The surface we are looking at lies on DNA polymerase III subunit chi from an unclassified Ferrovum. It is built from helices and loops, and it mixes a tryptophan, several leucines and other nonpolar residues with acidic side chains. Our binder is a helical minibinder of 91 residues.

The target sequence: MTRIDFYTHIQDQNLLAQKLIEKAWQQKKTIWVRAANQAQAEAIDLGLWQLHLTSVIPHCLSDDPLAKEVPIVIDAKGLAPWHYDCLVNLHPEQFDYFARFERLLEIVSTDEQDKQFARLRFQHYRNRGFEIYTHNMSRK

The starting design: MSREKSLLLAVLERNFERVARRRAEEDGETLTAEERSNLSDFMKEFVEVAKNKEDVDFDEFFENLEAKYDFPASDEVFRRMAITAYRIIRE

Here is the predicted structure of the unmutated complex.
């Protein structure tokens, strides 16, 4: 059953997404990133190429011709995932394919509208009986 | 060069093209077929030099190569991606 973790009070959602992707990659996990829009997907994608990490993280956008050959995919097109280890969600709308994943990582900014949509997603997961862990990052 | 490295470089080349296209669009233009060809030639020479030169100063190498090829993506984002590509090749 999917483990769900909410990271709340996040100032820089894209940076946290990049760090969570790196951590999951180091654990040999596949990652699907559900971005809110194309601009966000492209920012996360470029940010992963620009970071001076200890190793290069193999990733691309979901519409890249080689997308099915890399373990880390960033989607803003609403495609059905083909990786199911870790899901990083930044999209506000409720969705159901999260239940196919081992783990869902929810990133919630300080923006009031983002928080309101996140409460609806939280309730949706809770109503379906998923266990949810919350990490308030306001002091970090 | 390993298959993983070759795959990563192919993905990076498309990201270079995406950045160039965005920069052209910011100026109210489009990335021309000639500019796409110049970028492809840039990438080919970048890989060739990075593989074969042993005492490369990256800053000098990149600046000389960038000046040789005409395309719209000369900025800090492009440079940082080039550093990543250089590490992939030289590692």
């Amino acid at each position: 059953m999917t483990r769900i973790d909410f990271y709340t009070h996040i100032q820089d959602q894209n940076l946290l997404a990049q760090k969570l992707i790196e951590k999951a990659w180091q654990q040999k996990k596949t990652i699907w990133v559900r971005a809110a829009n194309q601009a966000q997907a492209e920012a996360i994608d470029l940010g992963l190429w620009q970071l001076h990490l200890t190793s290069v993280i193999p990733h691309c956008l979901s519409d890249d011709p080689l997308a099915k050959e890399v373990p880390i995919v960033i989607d803003a097109k609403g495609l059905a995932p083909w990786h199911y280890d870790c899901l990083v969600n930044l999209h506000p709308e409720q969705f159901d394919y999260f239940a196919r994943f081992e783990r869902l990582l929810e990133i919630v900014s300080t923006d009031e509208q983002d928080k309101q949509f996140a409460r609806l997603r939280f309730q949706h997961y809770r109503n379906r009986g998923f266990e949810i862990y919350t990490h308030n990052m306001s002091r970090k | 060069m390993s298959r993983e490295k070759s795959l990563l470089l192919a993905v990076l080349e498309r990201n270079f093209e995406r950045v160039a296209r965005r920069r052209a669009e910011e100026d109210g233009e489009t990335l021309t077929a000639e500019e796409r060809s110049n970028l492809s030639d840039f990438m080919k020479e970048f890989v060739e030099v990075a593989k074969n030169k042993e005492d490369v100063d990256f800053d000098e190498f990149f600046e000389n190569l960038e000046a040789k090829y005409d395309f719209p993506a000369s900025d800090e984002v492009f440079r940082r991606m080039a550093i990543t590509a250089y590490r992939i090749i030289r590692e």

Every structure and effect here is a computed prediction, with no experiment to confirm it. Each variant is made from the best design so far, which we call the parent sequence.

## Variant 1: L7S

We begin by replacing Leu7, in binder helix 1, with serine. The starting design has no reliable placement on the target, so we cannot say what Leu7 touches. Relative to the parent sequence, L7S lowers predicted affinity. The placement stays uncertain, leaving no contacts to explain why.

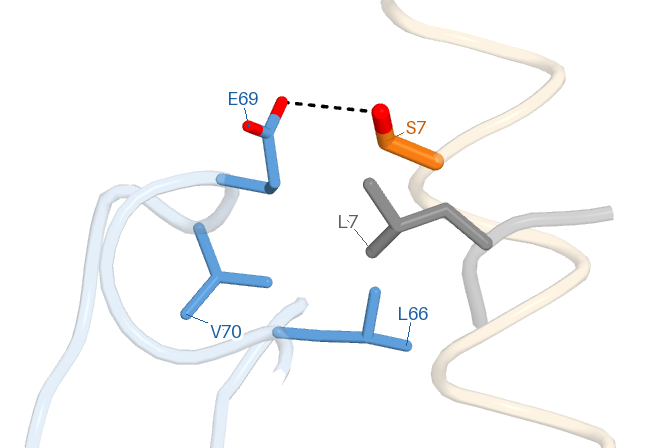
L7S with target Leu66, Glu69 and Val70, showing the old side chain in gray, the new one in orange and target residues in blue. Only one of the repeated predictions is pictured each time, with dashes for its possible hydrogen bonds; some don't hold up in repeat predictions, and the text doesn't count them.

## Variant 2: L12H

Further along helix 1, binder Leu12, whose contacts are also unknown, becomes the more polar histidine. As far as predicted binding goes, L12H is detrimental. Again there is no dependable complex to interpret.

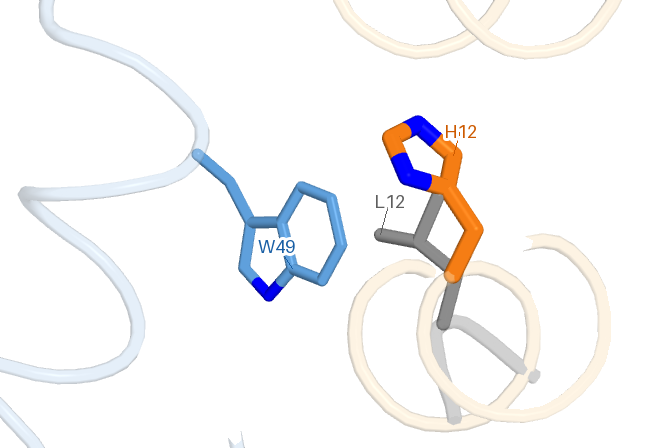
L12H with target Trp49.

## Variant 3: R14G

Binder Arg14, with no known partner, loses its side chain. At a glance, R14G seems to hurt modelled binding. The binder remains unplaced, though glycine may well destabilize helix 1.

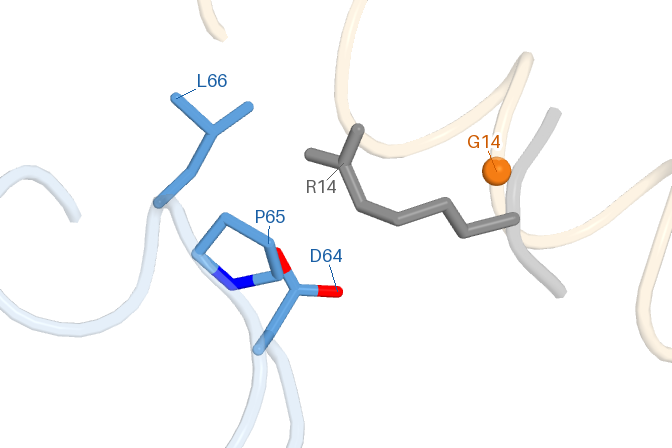
R14G with target Asp64, Pro65 and Leu66.

## Variant 4: R14E, N15Q and R87Y

Still without contacts to guide us, we reverse a charge and lengthen an amide in binder helix 1, and put a tyrosine in helix 4. Together these changes reduce predicted affinity. No trustworthy pose emerges, and we cannot assign the loss to any one of them.

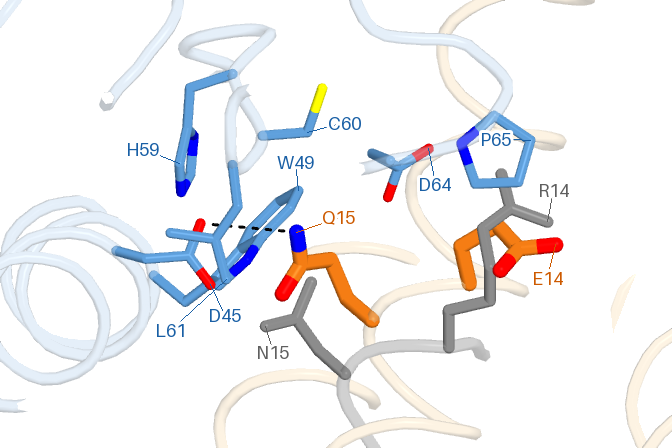
N15Q and R14E with target residues including Asp45, Trp49 and Asp64.

## Variant 5: L7I

We return to binder Leu7, its contacts undefined, and try its isomer, isoleucine. For predicted binding, L7I is strongly beneficial, and it gives us a new parent sequence.

The binder now takes a definite position, with its Ile7 against target Leu66 and Glu69. Isoleucine branches closer to the backbone than leucine, and that shape may fit here where neither leucine nor small, polar serine does.

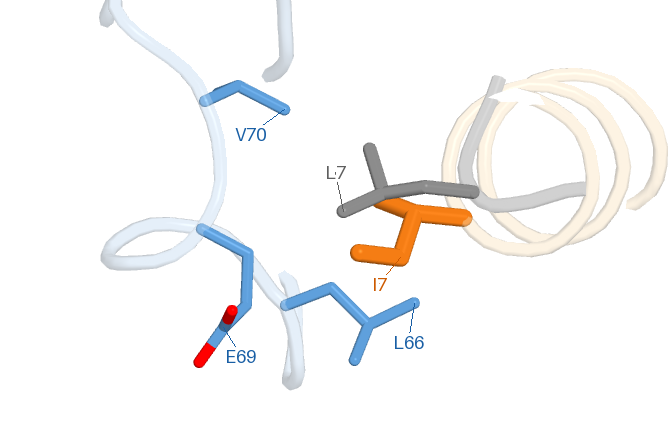
L7I with target Leu66, Glu69 and Val70.

## Variant 6: R18V

Binder Arg18, in helix 1, forms salt bridges with target Glu42 and Asp45. Changing it to valine seems to hurt modelled binding badly. The defined pose disappears, probably because a short, neutral side chain cannot pair with those acids.

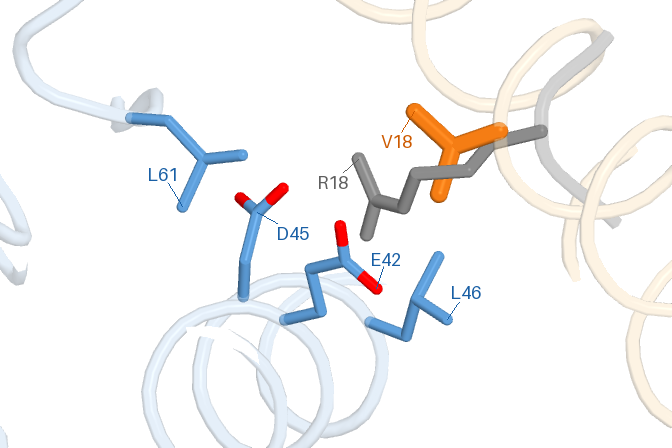
R18V with target Glu42, Asp45, Leu46 and Leu61.

## Variant 7: L8I

Now we swap leucine for isoleucine at binder Leu8, which rests on target Pro58. Against the parent sequence, L8I sharply lowers predicted affinity.

Binder Ile8 reaches target Trp49 and Val56 as well as Pro58, but binder Thr84 loses its contact with that tryptophan. The new shape may interfere with how helix 4 sits. A residue can touch more of the target while the design gets worse.

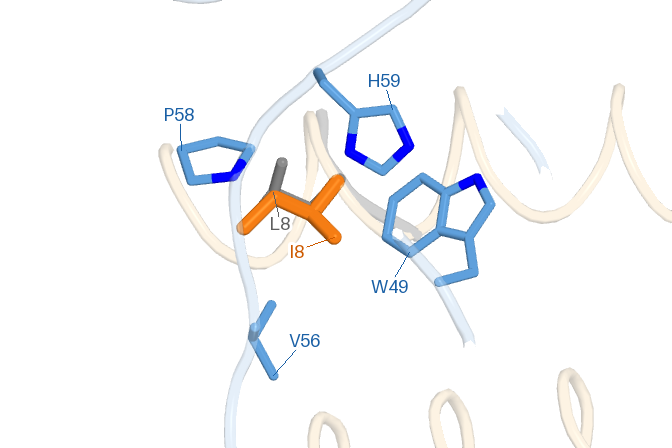
L8I with target Trp49, Val56, Pro58 and His59.

## Variant 8: V11Y, L12A and I88V

Binder Val11, which touches target Trp49, Cys60 and Leu66, grows. Binder Leu12 and Ile88, on target Trp49 and Val56 respectively, shrink. In terms of computed binding, the combination is highly detrimental.

Binder Tyr11 hydrogen-bonds to target Asp45 and the Leu61 backbone, but gives up target Trp49 and Leu66. Both smaller residues keep their partners. Perhaps the new hydrogen bonds cannot repay poorer nonpolar packing, though the changes are not separated.

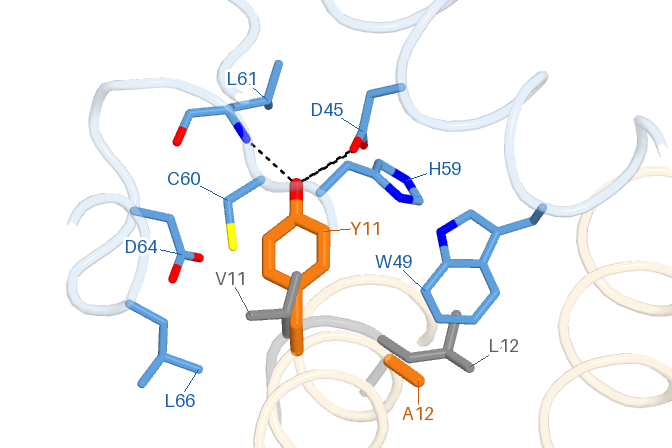
V11Y and L12A with target residues including Asp45, Trp49, Cys60 and Leu61.

## Variant 9: R22H, R80W and I88R

In the parent sequence, binder Arg22 grazes target Leu46, while binder Arg80 and Ile88 lie against target Gln50 and Val56. Changing all three appears to damage predicted binding severely.

The binder shifts. Its His22 and Trp80 meet target Leu46 and Leu53, its Arg88 only skims the surface, and its Ile7 and Val11 lose target Leu66 and Cys60, respectively. Added bulk or relocated charge could be responsible.

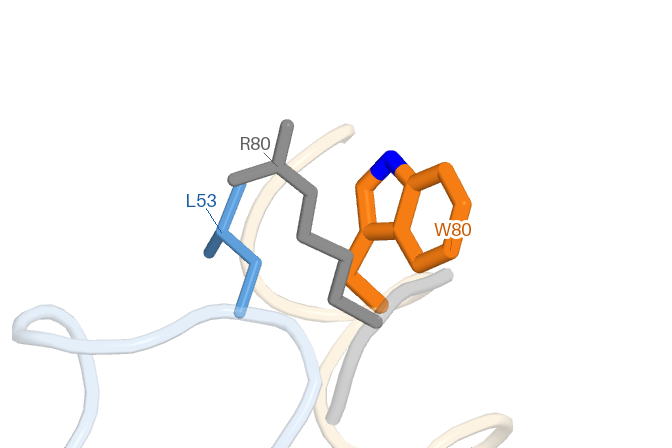
R80W with target Leu53, the old binder laid onto the new pose.

## Variant 10: L8R

Binder Leu8, on target Pro58, now becomes arginine. Compared with the parent sequence, L8R greatly reduces expected affinity. No reliable pose remains. Since isoleucine also fares poorly, this spot seems to need both the nonpolar character and the shape of leucine.

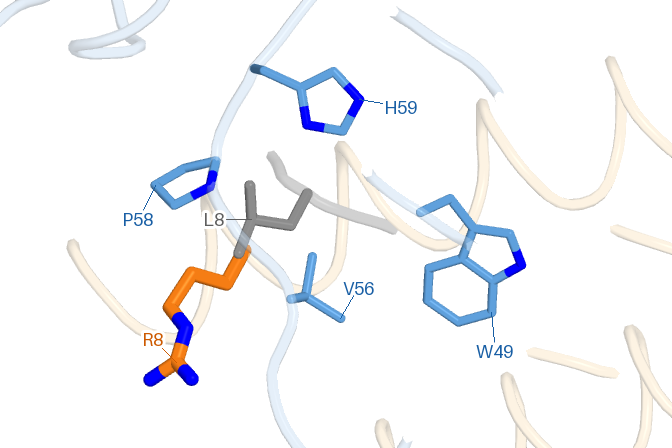
L8R with target Trp49, Val56, Pro58 and His59.

## Variant 11: N15S

Binder Asn15 hydrogen-bonds to target Asp45 and lies against target Leu46 and Trp49. As far as modelled binding goes, shortening it to serine is beneficial, and N15S joins the parent sequence.

Binder Ser15 hydrogen-bonds to both target Asp45 and Trp49, and binder Arg18 gains contact with target Leu61. The compact hydroxyl probably suits these two partners better than the longer amide.

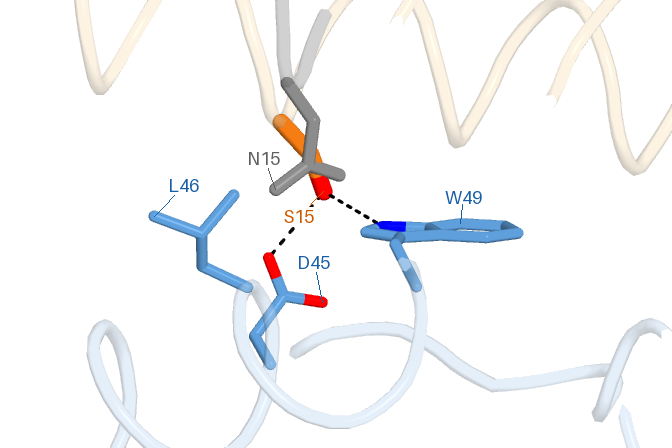
N15S with target Asp45, Leu46 and Trp49.

## Variant 12: L8R, V19G and E91D

Binder Leu8 and Val19 sit on target Pro58 and Leu46, and the binder's terminal Glu91 brushes target Val56. This trio seems to hurt computed binding considerably, and the placement becomes uncertain. L8R did that alone in the earlier parent sequence, so we learn little about its companions.

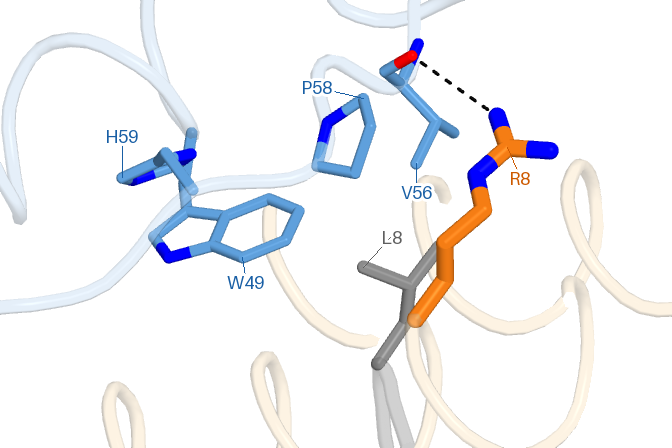
L8R, one of the three changes, with target Trp49, Val56, Pro58 and His59.

## Variant 13: I7W

Binder Ile7, against target Leu66 and Glu69, becomes tryptophan. With the parent sequence as our baseline, predicted affinity falls steeply. Binder Trp7 touches the same residues, so the contacts do not explain the loss. Taken with leucine and serine, it suggests that shape matters more here than nonpolar bulk.

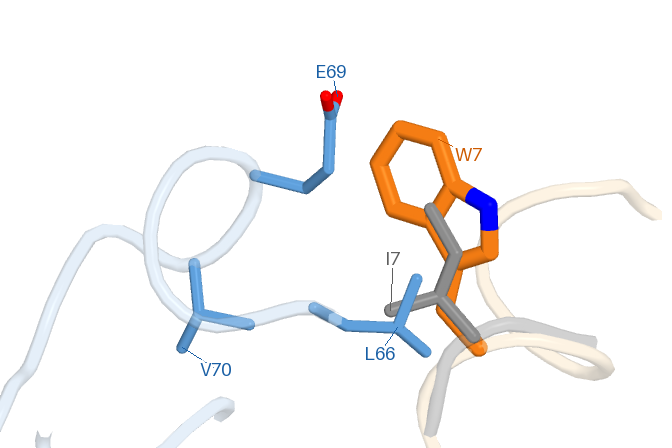
I7W with target Leu66, Glu69 and Val70.

## Variant 14: V11Q

Next we put glutamine in place of binder Val11, among target Trp49, Cys60 and Leu66. For predicted binding, V11Q is very detrimental. The binder has no settled pose, plausibly because burying an amide among nonpolar neighbors is costly.

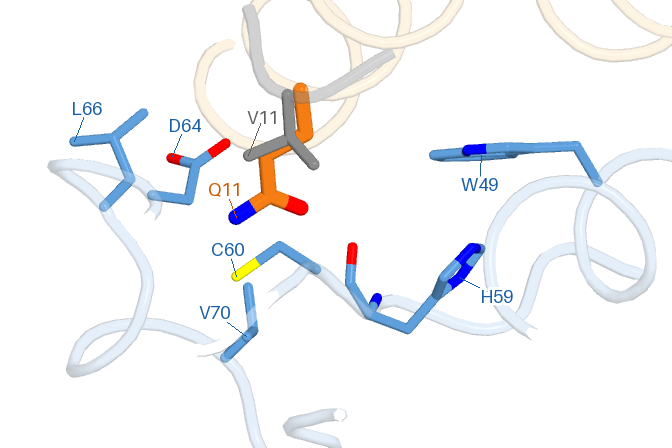
V11Q with target residues including Trp49, Cys60 and Leu66.

## Variant 15: V11I, V19A and E91S

Binder Val11, in that same cluster, gains a carbon. Binder Val19, on target Leu46, and binder Glu91, just reaching target Val56, both shrink. The set seems to help modelled binding, and all three changes enter the parent sequence.

Binder Ile11 keeps target Cys60 and Leu66 but not Trp49, binder Ala19 keeps target Leu46, and binder Ser91 makes no lasting contact. Binder Arg21 gains a salt bridge to target Glu42, while binder Arg22 meets that glutamate and hydrogen-bonds to the target's Ala39 backbone. Helix 1 may be seated better, but no single change can take the credit.

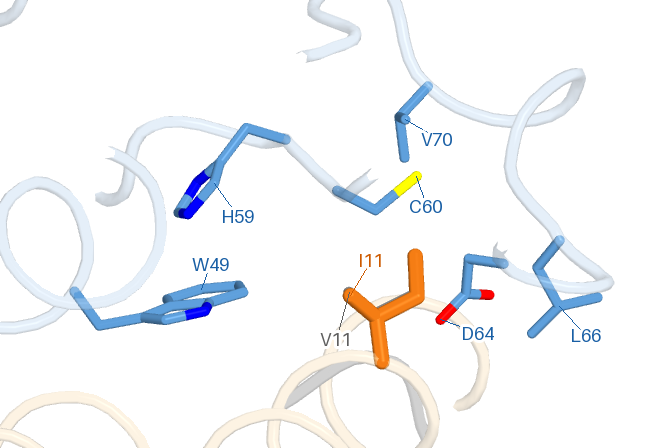
V11I with target residues including Trp49, Cys60 and Leu66.

## Variant 16: I83R

Binder Ile83, in helix 4, has no consistent contact with the target. Changing it to arginine lowers predicted affinity relative to the parent sequence.

The arginine finds no steady partner either. Binder Arg87 gains packing against target Leu53, but binder Arg22 loses its hydrogen bond to target Ala39 and its packing with target Glu42, and binder Val77 leaves target Gln50. The effect is presumably indirect, perhaps through the way the binder's helices fit together.

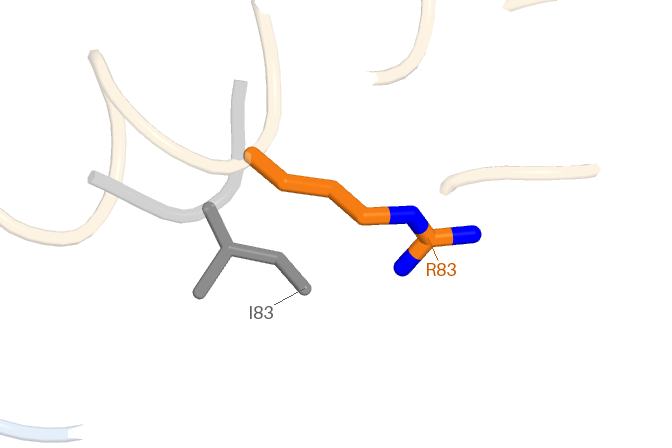
I83R, with no target residue close enough to be drawn.

## What this target wants

Our best design is variant 15, carrying L7I, V11I, N15S, V19A and E91S. It is predicted to bind far better than the start, with a confidently modelled interface.

Its sequence: MSREKSILLAILERSFERAARRRAEEDGETLTAEERSNLSDFMKEFVEVAKNKEDVDFDEFFENLEAKYDFPASDEVFRRMAITAYRIIRS

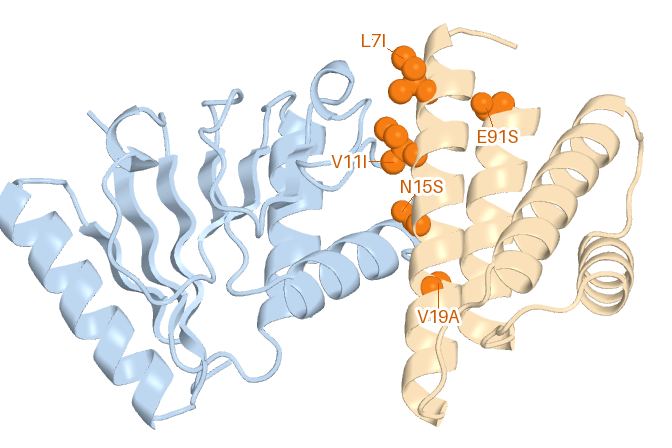
The final complex, with the target in pale blue, the binder in pale orange and side chains that differ from the start as orange spheres.

The predictions favor a closely fitted nonpolar face on binder helix 1. That means Ile7 against target Leu66 and Glu69, leucine at binder position 8 on target Pro58, isoleucine or valine at 11 by target Cys60 and Leu66, and leucine at 12 on target Trp49. Binder helix 4 adds Met81, Thr84 and Ile88 across target Leu46, Trp49 and Val56, although none of those three is tested alone.

They also favor a small hydrogen-bonding serine at binder position 15, serving target Asp45 and Trp49, and arginines facing the target's acids. Binder Arg18 has the clearest support, while binder Arg3, Arg14, Arg21 and Arg22 add salt bridges to target Glu69, Asp64 and Glu42.

The predictions disfavor polar or charged residues on the nonpolar face, tryptophan at binder position 7, and removing binder Arg18. They also warn us against treating leucine and isoleucine as interchangeable, since binder positions 7 and 8 prefer opposite isomers.